The target was an mRNA interferase from Actinomycetota, a type of bacterial toxin that cleaves RNA. Its binding site combined an exposed loop with the hydrophobic face of a neighboring helix, bordered by charged side chains.

Target sequence: MSALRGEVWLIDFGDPIGREQAGRRPAVVISADALNESRAGVIIVVPTTTRYRGLPSHIELDPASSGLSEISYAKCEDVKSISEERQIARLGLIGQEPLFEIGRVLRLLFDI

Starting minibinder, 74 residues: GKEEKEKKFKEALKKMLKALQDEGIDVDEEEFMSMDYEDLIEALAEIIKKNPNLPDDVLKMIMLVMLDADHFSQ

Structure prediction before any mutation:
Amino acid sequence: MSALRGEVWLIDFGDPIGREQAGRRPAVVISADALNESRAGVIIVVPTTTRYRGLPSHIELDPASSGLSEISYAKCEDVKSISEERQIARLGLIGQEPLFEIGRVLRLLFDI
Amino acid sequence: GKEEKEKKFKEALKKMLKALQDEGIDVDEEEFMSMDYEDLIEALAEIIKKNPNLPDDVLKMIMLVMLDADHFSQ
């Protein structure tokens, strides 16, 4: 079952290297549906945190629609490609506004 | 070293504060330059909240300063 852009999935990020967040954490799928459905075997995600820091790169996600137990933040600077095999469970779907804001922040971080 | 990294951070902070002043935002350079990292993050978050229409290049400068400050505060 392929992930769709804007979905929130529980992801197994495995053992951390350096300052990486470890273990199982929710993440927002931001890769296009075409990539997610392809034979590439990867998806591109933004991991989440429950820690509020006020950074403009941390986009607030409403827990009710996103399938999260508490207010969470998509950490755009932590965007990464992962193997689709790391997907554990679909949790929900973020709203259109936070998905747009994630895209805006990523464009700023990428200079696109 | 440590002195070089802090000097570069202070230079980036000073440049960002100038950009905020050019946008008509009232920031005191001496006050901001003397803040610890946590206070700086909180103050800049408030500026962003109160100024939702900042140009993208200014917002990017603030974001990068805040990411650096957050890294140093850990």

The structures and the changes in binding described here were all produced by a computational model that assessed predicted interfaces, and none was measured.

The target loop ran from Y52 to S57, and the target helix presented R104, V105, L108 and L109, with D111 just beyond. The starting binder met this surface with helices 3 and 4. Its M63 lay between loop and helix, while its E38 and D70 paired with target R53, its D56 with target R104 and its K60 with target D111. Each design was made from, and compared with, the best one so far, called the template.

The first design carried E42->Q, L64->F and M66->S, and the calculation favored it over the starting binder. On helix 3, E42 had made no lasting contact, whereas glutamine hydrogen-bonded to target Y52 and the R53 backbone. On helix 4, the larger F64 reached target L109, and S66 kept target P56 while releasing L55. Binder I41 took over from L67 against target L55, and binder M63 gained target V105. Both hydrogen bonding and repacking may have helped. All three mutations entered the template.

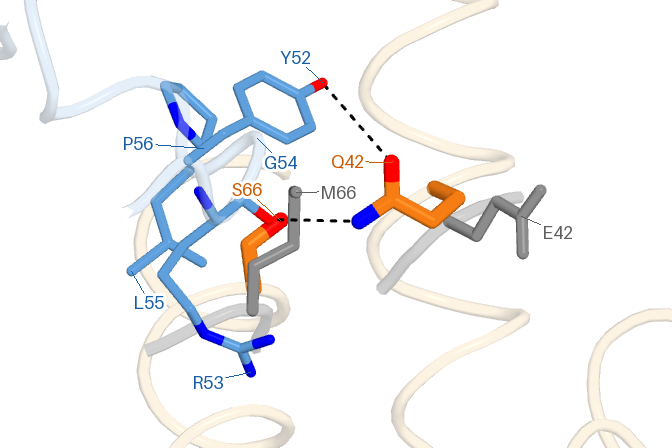
M66->S and E42->Q, with old side chains in gray, new ones in orange and target Y52, R53, G54, L55 and P56 in blue. Each close-up shows one of several predicted models, with close polar atoms joined by dashes; only those that persist from model to model count as bonds in the text.

D28->S, Q42->G and I48->L together were disfavored. Binder loop position 28 stayed out of the interface, and leucine at 48 lay against target P56 as isoleucine had. Glycine at 42 gave up all contact with target Y52 and R53. That loss, perhaps along with glycine's poor helix propensity, was the likeliest cost.

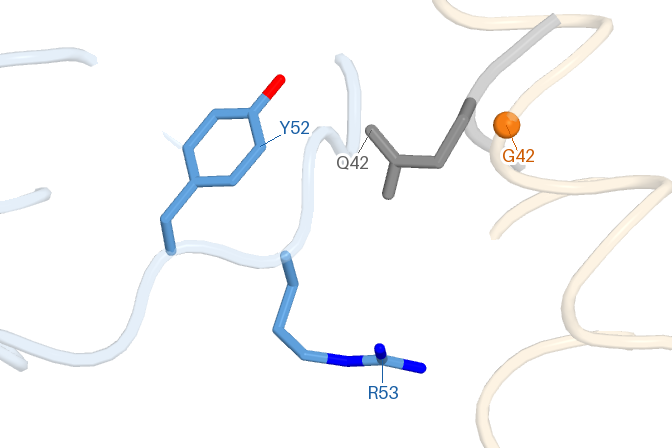
Q42->G beside target Y52 and R53.

The calculation strongly disfavored K60->I, F64->Y and D70->Q, all on helix 4. In the template these positions had held target D111, L109, and R53 with L55, respectively. The mutant could not be placed reliably, so its contacts were unknown. Removing salt-bridging charges at both ends of the site was a plausible cause.

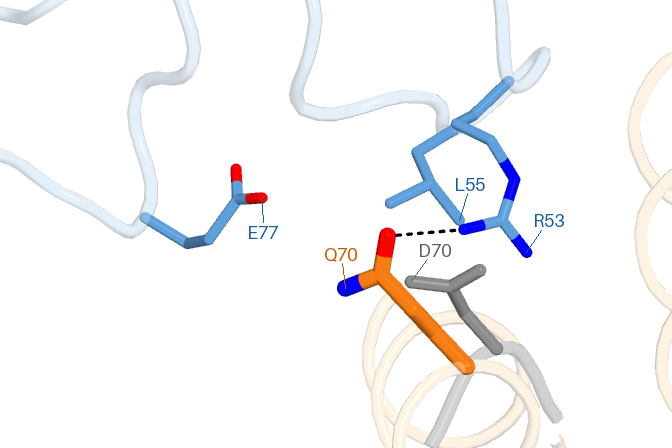
D70->Q with target R53, L55 and E77.

A design with E38->M, D56->E and D70->Q was strongly disfavored. Neither M38 nor Q70 could form a salt bridge with target R53, and binder S73 lost its hydrogen bond to that arginine, as Q42 did to target Y52. Q70 still touched target L55. The longer E56 kept target L108 but no longer paired with R104. Packing apparently could not compensate for leaving the arginines without their acidic partners.

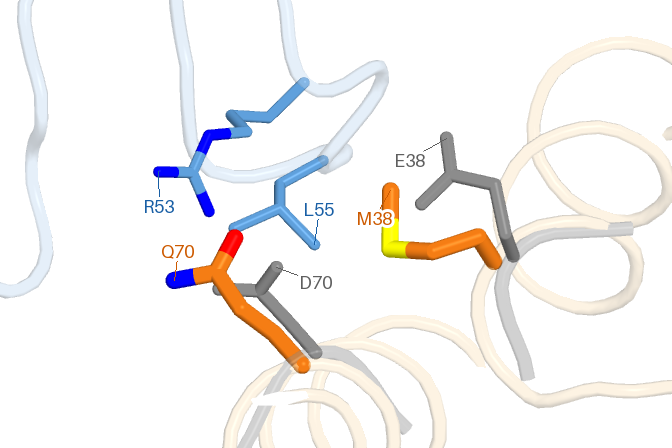
D70->Q and E38->M near target R53 and L55.

Combining A45->W, L54->D and H71->W gave a disfavored design. Where A45 had rested on target G54, tryptophan hydrogen-bonded to that backbone and met target P56. W71 stayed against target R19 but lacked histidine's hydrogen bond. In the binder loop, D54 lost leucine's faint contact with target R104, and binder D56 lost its salt bridge there. The polar losses may have outweighed what W45 added.

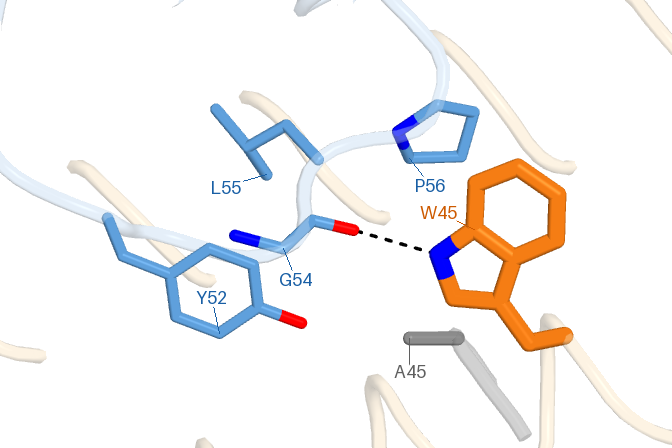
A45->W alongside target Y52, G54, L55 and P56.

L59->D, K60->D and L67->H were strongly disfavored by the calculation. The old helix 4 side chains had contacted target L108, D111 and E77, respectively, and no dependable complex emerged for the new ones. Presumably D59 brought charge to a hydrophobic surface, while D60 turned attraction to target D111 into repulsion.

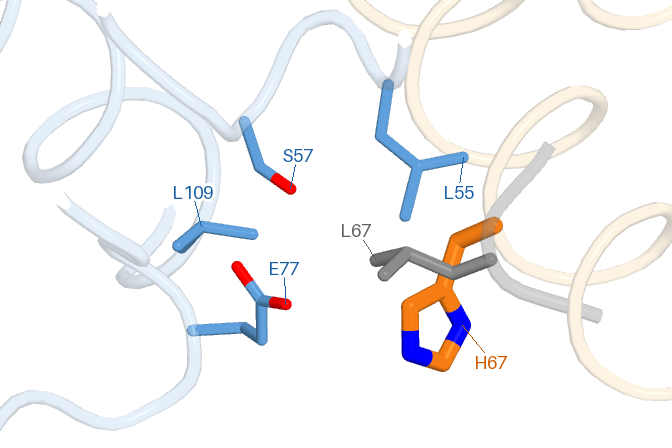
L67->H with target L55, S57, E77 and L109.

With I41->L, F64->L and D70->E, the design was disfavored. L41 only grazed target L55, where isoleucine had packed, and L64 fell short of target L109. Binder Q42 lost its hydrogen bonds, and M63 left target L108. The longer E70 kept target R53 and added a salt bridge to R51, but this seemed too little to offset the looser fit.

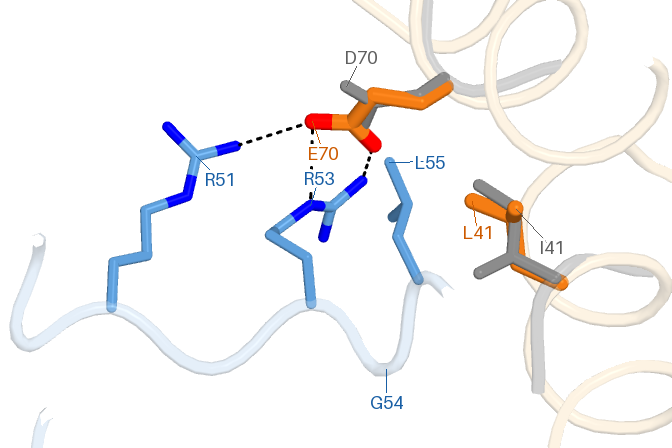
D70->E and I41->L beside target R51, R53, G54 and L55.

Next came D57->F, I62->L and L67->E, which the calculation strongly disfavored. Binder position 57 remained out of contact, and 62 still only brushed target P56. L67 had rested against target E77, so glutamate there put two negative charges close together, despite hydrogen-bonding to target S57. This repulsion probably mattered, as may the packing lost by binder I41 and M63. A new hydrogen bond from the binder L54 backbone to target R104 did not rescue the design.

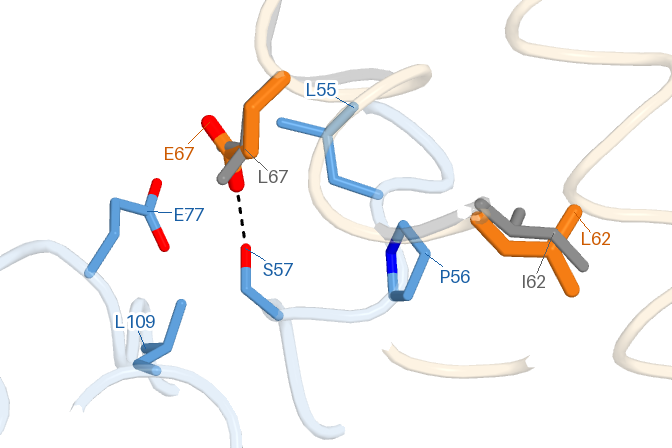
L67->E and I62->L among target L55, P56, S57, E77 and L109.

A12->G, K50->E and H71->K were neither favored nor disfavored, and the template stayed as it was. Positions 12 and 50, on helices 1 and 3, did not engage the target before or after. H71 had packed against target R19 and hydrogen-bonded to it, while lysine hardly reached it, suggesting that this peripheral contact contributed little.

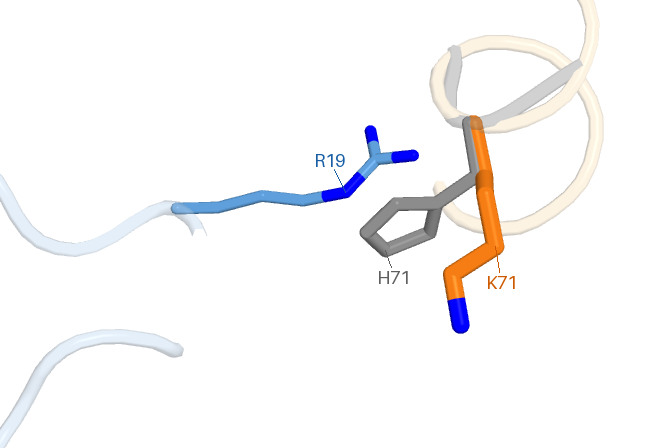
H71->K next to target R19.

The design bearing K60->R, M63->Y and S66->D was strongly disfavored. R60 preserved the salt bridge to target D111. Y63 retained most of methionine's neighbors, but both it and binder F64 lost target L109, and D66 set a charge against nonpolar target L55 and P56. Binder Q42 also lost its bond to target Y52, and binder D56 its pairing with target R104. A rigid ring and a carboxylate near the center may have shifted the whole fit.

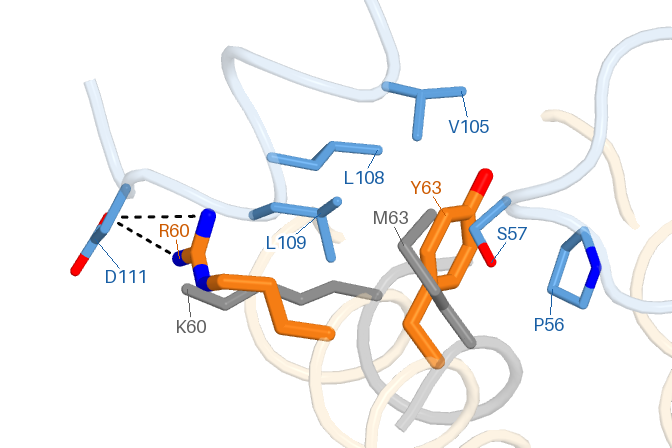
M63->Y and K60->R with target P56, S57, V105, L108, L109 and D111.

I41->V, D56->L and F64->Y formed a strongly disfavored combination. The model found no trustworthy arrangement, leaving only the old contacts as a guide. Valine offered less reach toward target L55, leucine could not replace the salt bridge to target R104, and tyrosine added a hydroxyl where phenylalanine had met target L109. Any of these could have contributed.

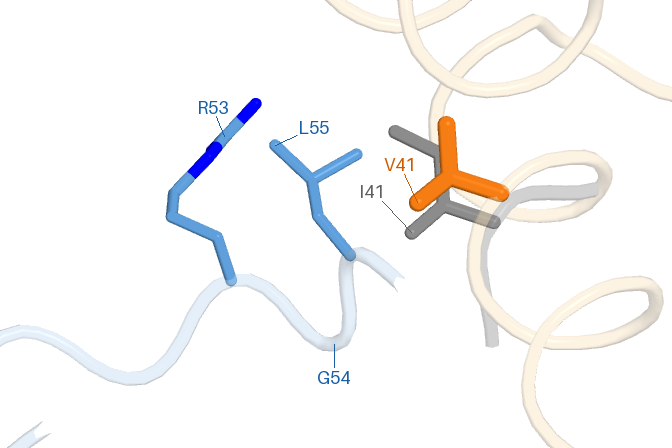
I41->V near target R53, G54 and L55.

For M63->Q, L67->I and Q74->R, the calculation came out strongly in favor of the template. Q63 hydrogen-bonded to the target S57 backbone but abandoned V105, L108 and L109, the hydrophobic face methionine had covered. I67 made only glancing contact with target E77. At the binder's C terminus, Q74 had skimmed target R19, and arginine now brought positive charge near target R19, R53 and K75. Lost packing and repulsion were both likely costs.

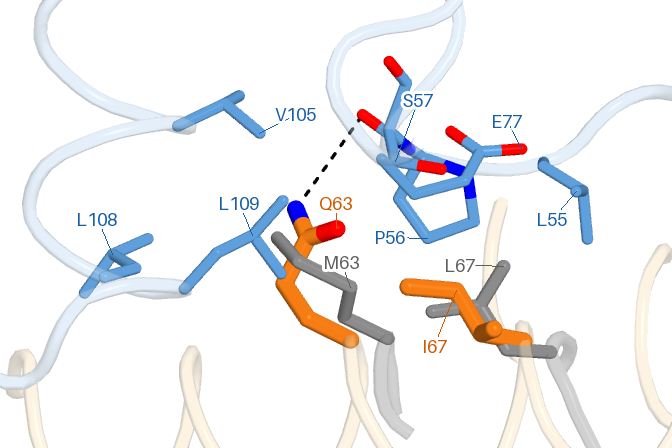
M63->Q and L67->I amid target L55, P56, S57, E77, V105, L108 and L109.

The calculation was essentially indifferent to Q42->M, L54->I and H71->K, and none was kept. Methionine exchanged glutamine's hydrogen bonds for packing against target Y52, while binder I41 gained target G54. I54, like leucine, sat at the fringe of target R104, and K71 again loosened the contact with target R19. Nonpolar contact with the tyrosine appeared able to stand in for the hydrogen bonds.

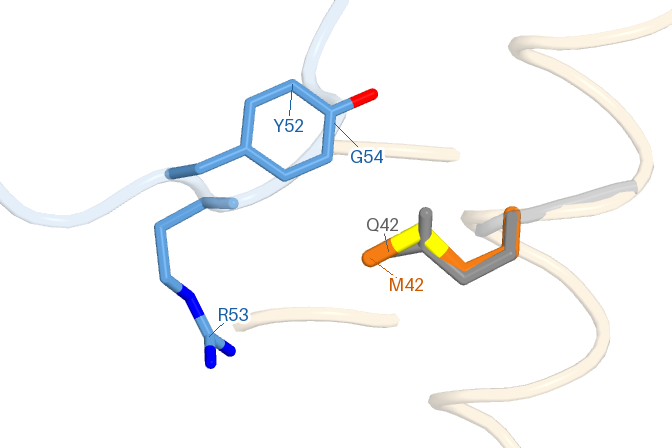
Q42->M beside target Y52, R53 and G54.

Three aromatic mutations, Q42->W, M63->F and H71->W, were strongly disfavored as a set. W42 lost glutamine's hold on target Y52 and R53 without replacing it. F63 touched the same target residues as methionine, and W71 stayed on target R19, with a backbone hydrogen bond. The loss at 42 probably contributed, but the contacts did not fully explain so large a drop.

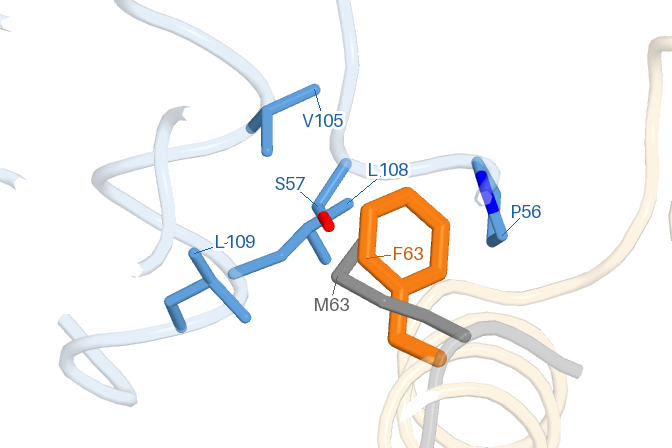
M63->F with target P56, S57, V105, L108 and L109.

The calculation strongly disfavored I41->F, D56->N and L67->Q. These positions had contacted target L55, R104 with L108, and E77, respectively, but the new complex was too uncertain to interpret. Asparagine resembled aspartate in shape while lacking its charge, so a missing salt bridge to target R104 was one candidate, alongside altered packing at 41 and 67.

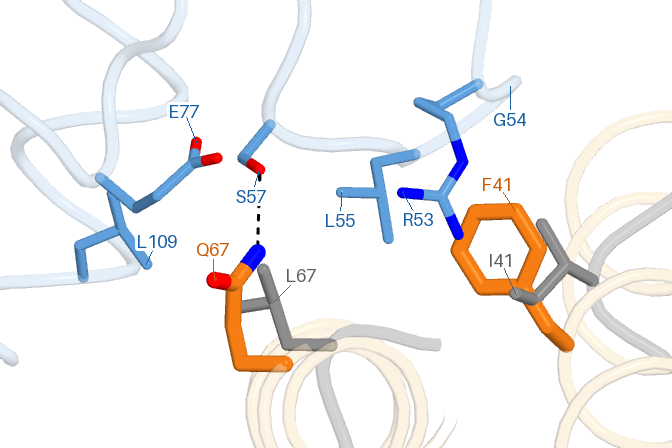
I41->F and L67->Q with target R53, G54, L55, S57, E77 and L109.

Introducing E38->F, L59->E and M63->F left the design disfavored. F38 forfeited the salt bridge to target R53. E59 kept leucine's contact with target L108 and paired with R104, but binder D56 lost that same partner, so one bridge merely replaced another. Neither F63 nor binder F64 now reached target L109. The net loss of charge pairing and packing plausibly explained the result.

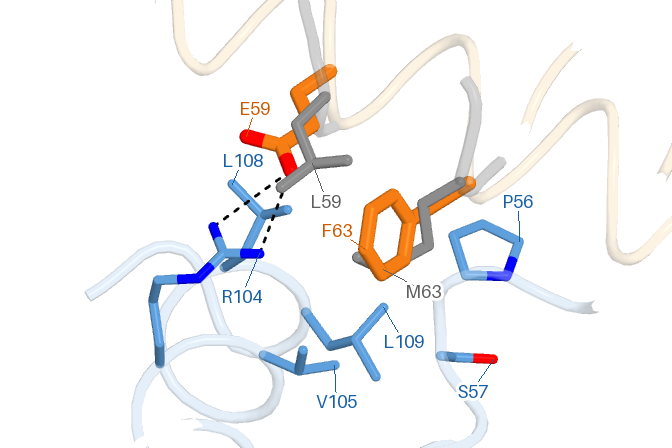
M63->F and L59->E near target P56, S57, R104, V105, L108 and L109.

Q42->M, K60->S and D70->N were disfavored by the calculation. M42 again leaned on target Y52 in place of hydrogen bonding. The short, neutral S60 lost target D111, and N70 reduced the salt bridge with target R53 to a hydrogen bond. Since M42 had been tolerated earlier, the missing charges were the more probable cause.

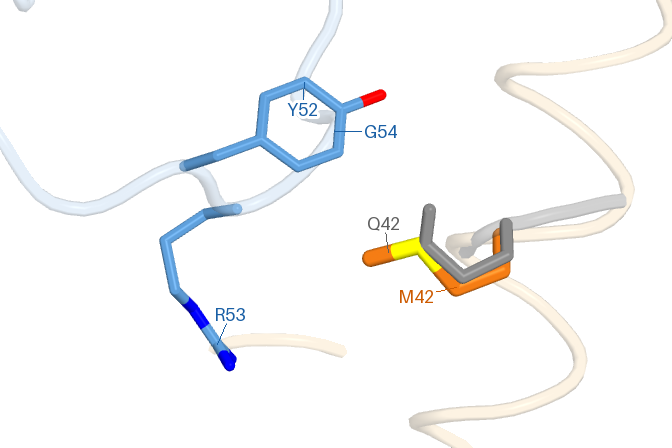
Q42->M shown with target Y52, R53 and G54.

A design with K49->R, I62->V and M63->I was favored. Position 49 on helix 3 stayed clear of the target, and 62 remained at the edge of target P56. I63 kept target P56, V105 and L108 but released S57 and L109, and binder I48 left target P56. Meanwhile, target R104 gained packing from binder L59 and a hydrogen bond from the binder L54 backbone. The more compact side chains may have let helix 4 settle toward that arginine, though no mutation could be credited alone. All three joined the template.

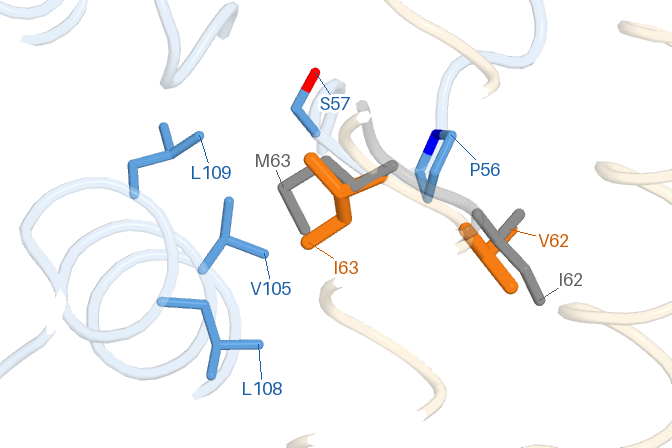
M63->I and I62->V beside target P56, S57, V105, L108 and L109.

Against this template, Q42->H, L59->R and F64->I were strongly disfavored. H42 failed to reproduce glutamine's hydrogen bonds, and I64 scarcely reached target L109. R59 still touched target L108 but put positive charge beside R104, which lost its bonds to binder L54 and D56. Binder A45 also left target G54. Repulsion and weaker packing probably acted together.

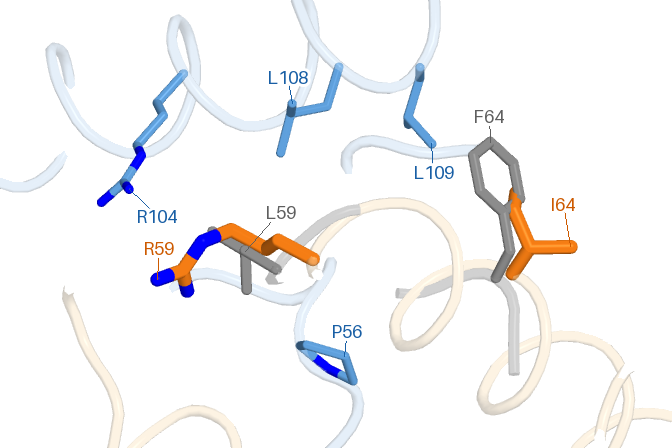
L59->R and F64->I with target P56, R104, L108 and L109.

The best design overall carried E42->Q, K49->R, I62->V, M63->I, L64->F and M66->S. The calculation strongly favored it over the starting binder, and its interface was predicted with confidence.

Final sequence: GKEEKEKKFKEALKKMLKALQDEGIDVDEEEFMSMDYEDLIQALAEIIRKNPNLPDDVLKMVIFVSLDADHFSQ

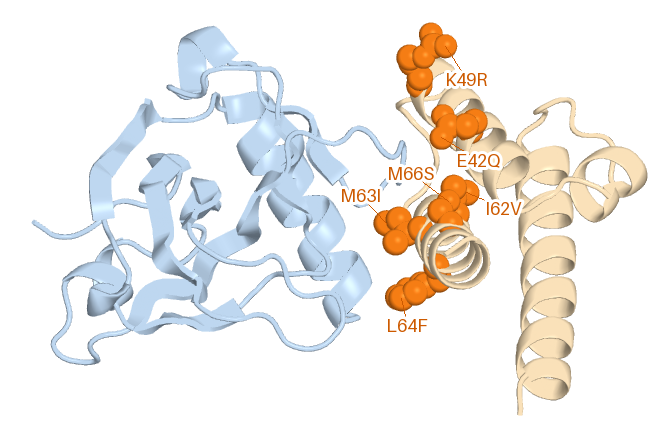
The whole final complex, with the target in pale blue, the binder in pale orange and side chains that differ from the start as orange spheres.

The predictions favored a binder with a hydrophobic center and complementary charges around it, although grouped mutations made each positional preference an inference. The center was best served by isoleucine at 63 against target P56, V105 and L108, leucine at 59 against target R104 and L108, and phenylalanine at 64 reaching target L109. Around it, the preferred charges were binder E38 and D70 for target R53, binder D56 for target R104, and binder K60 for target D111. Along the target loop, the model favored binder I41, small residues at 45 and 66, and a side chain at 42 able to engage target Y52, either glutamine or methionine. Leucine suited position 67 beside target E77, while position 71 tolerated lysine. The features to avoid, by these predictions, were aromatic or polar residues at 63, charge at 59, an acid at 67, added positive charge at the C terminus, and any loss of the surrounding salt bridges.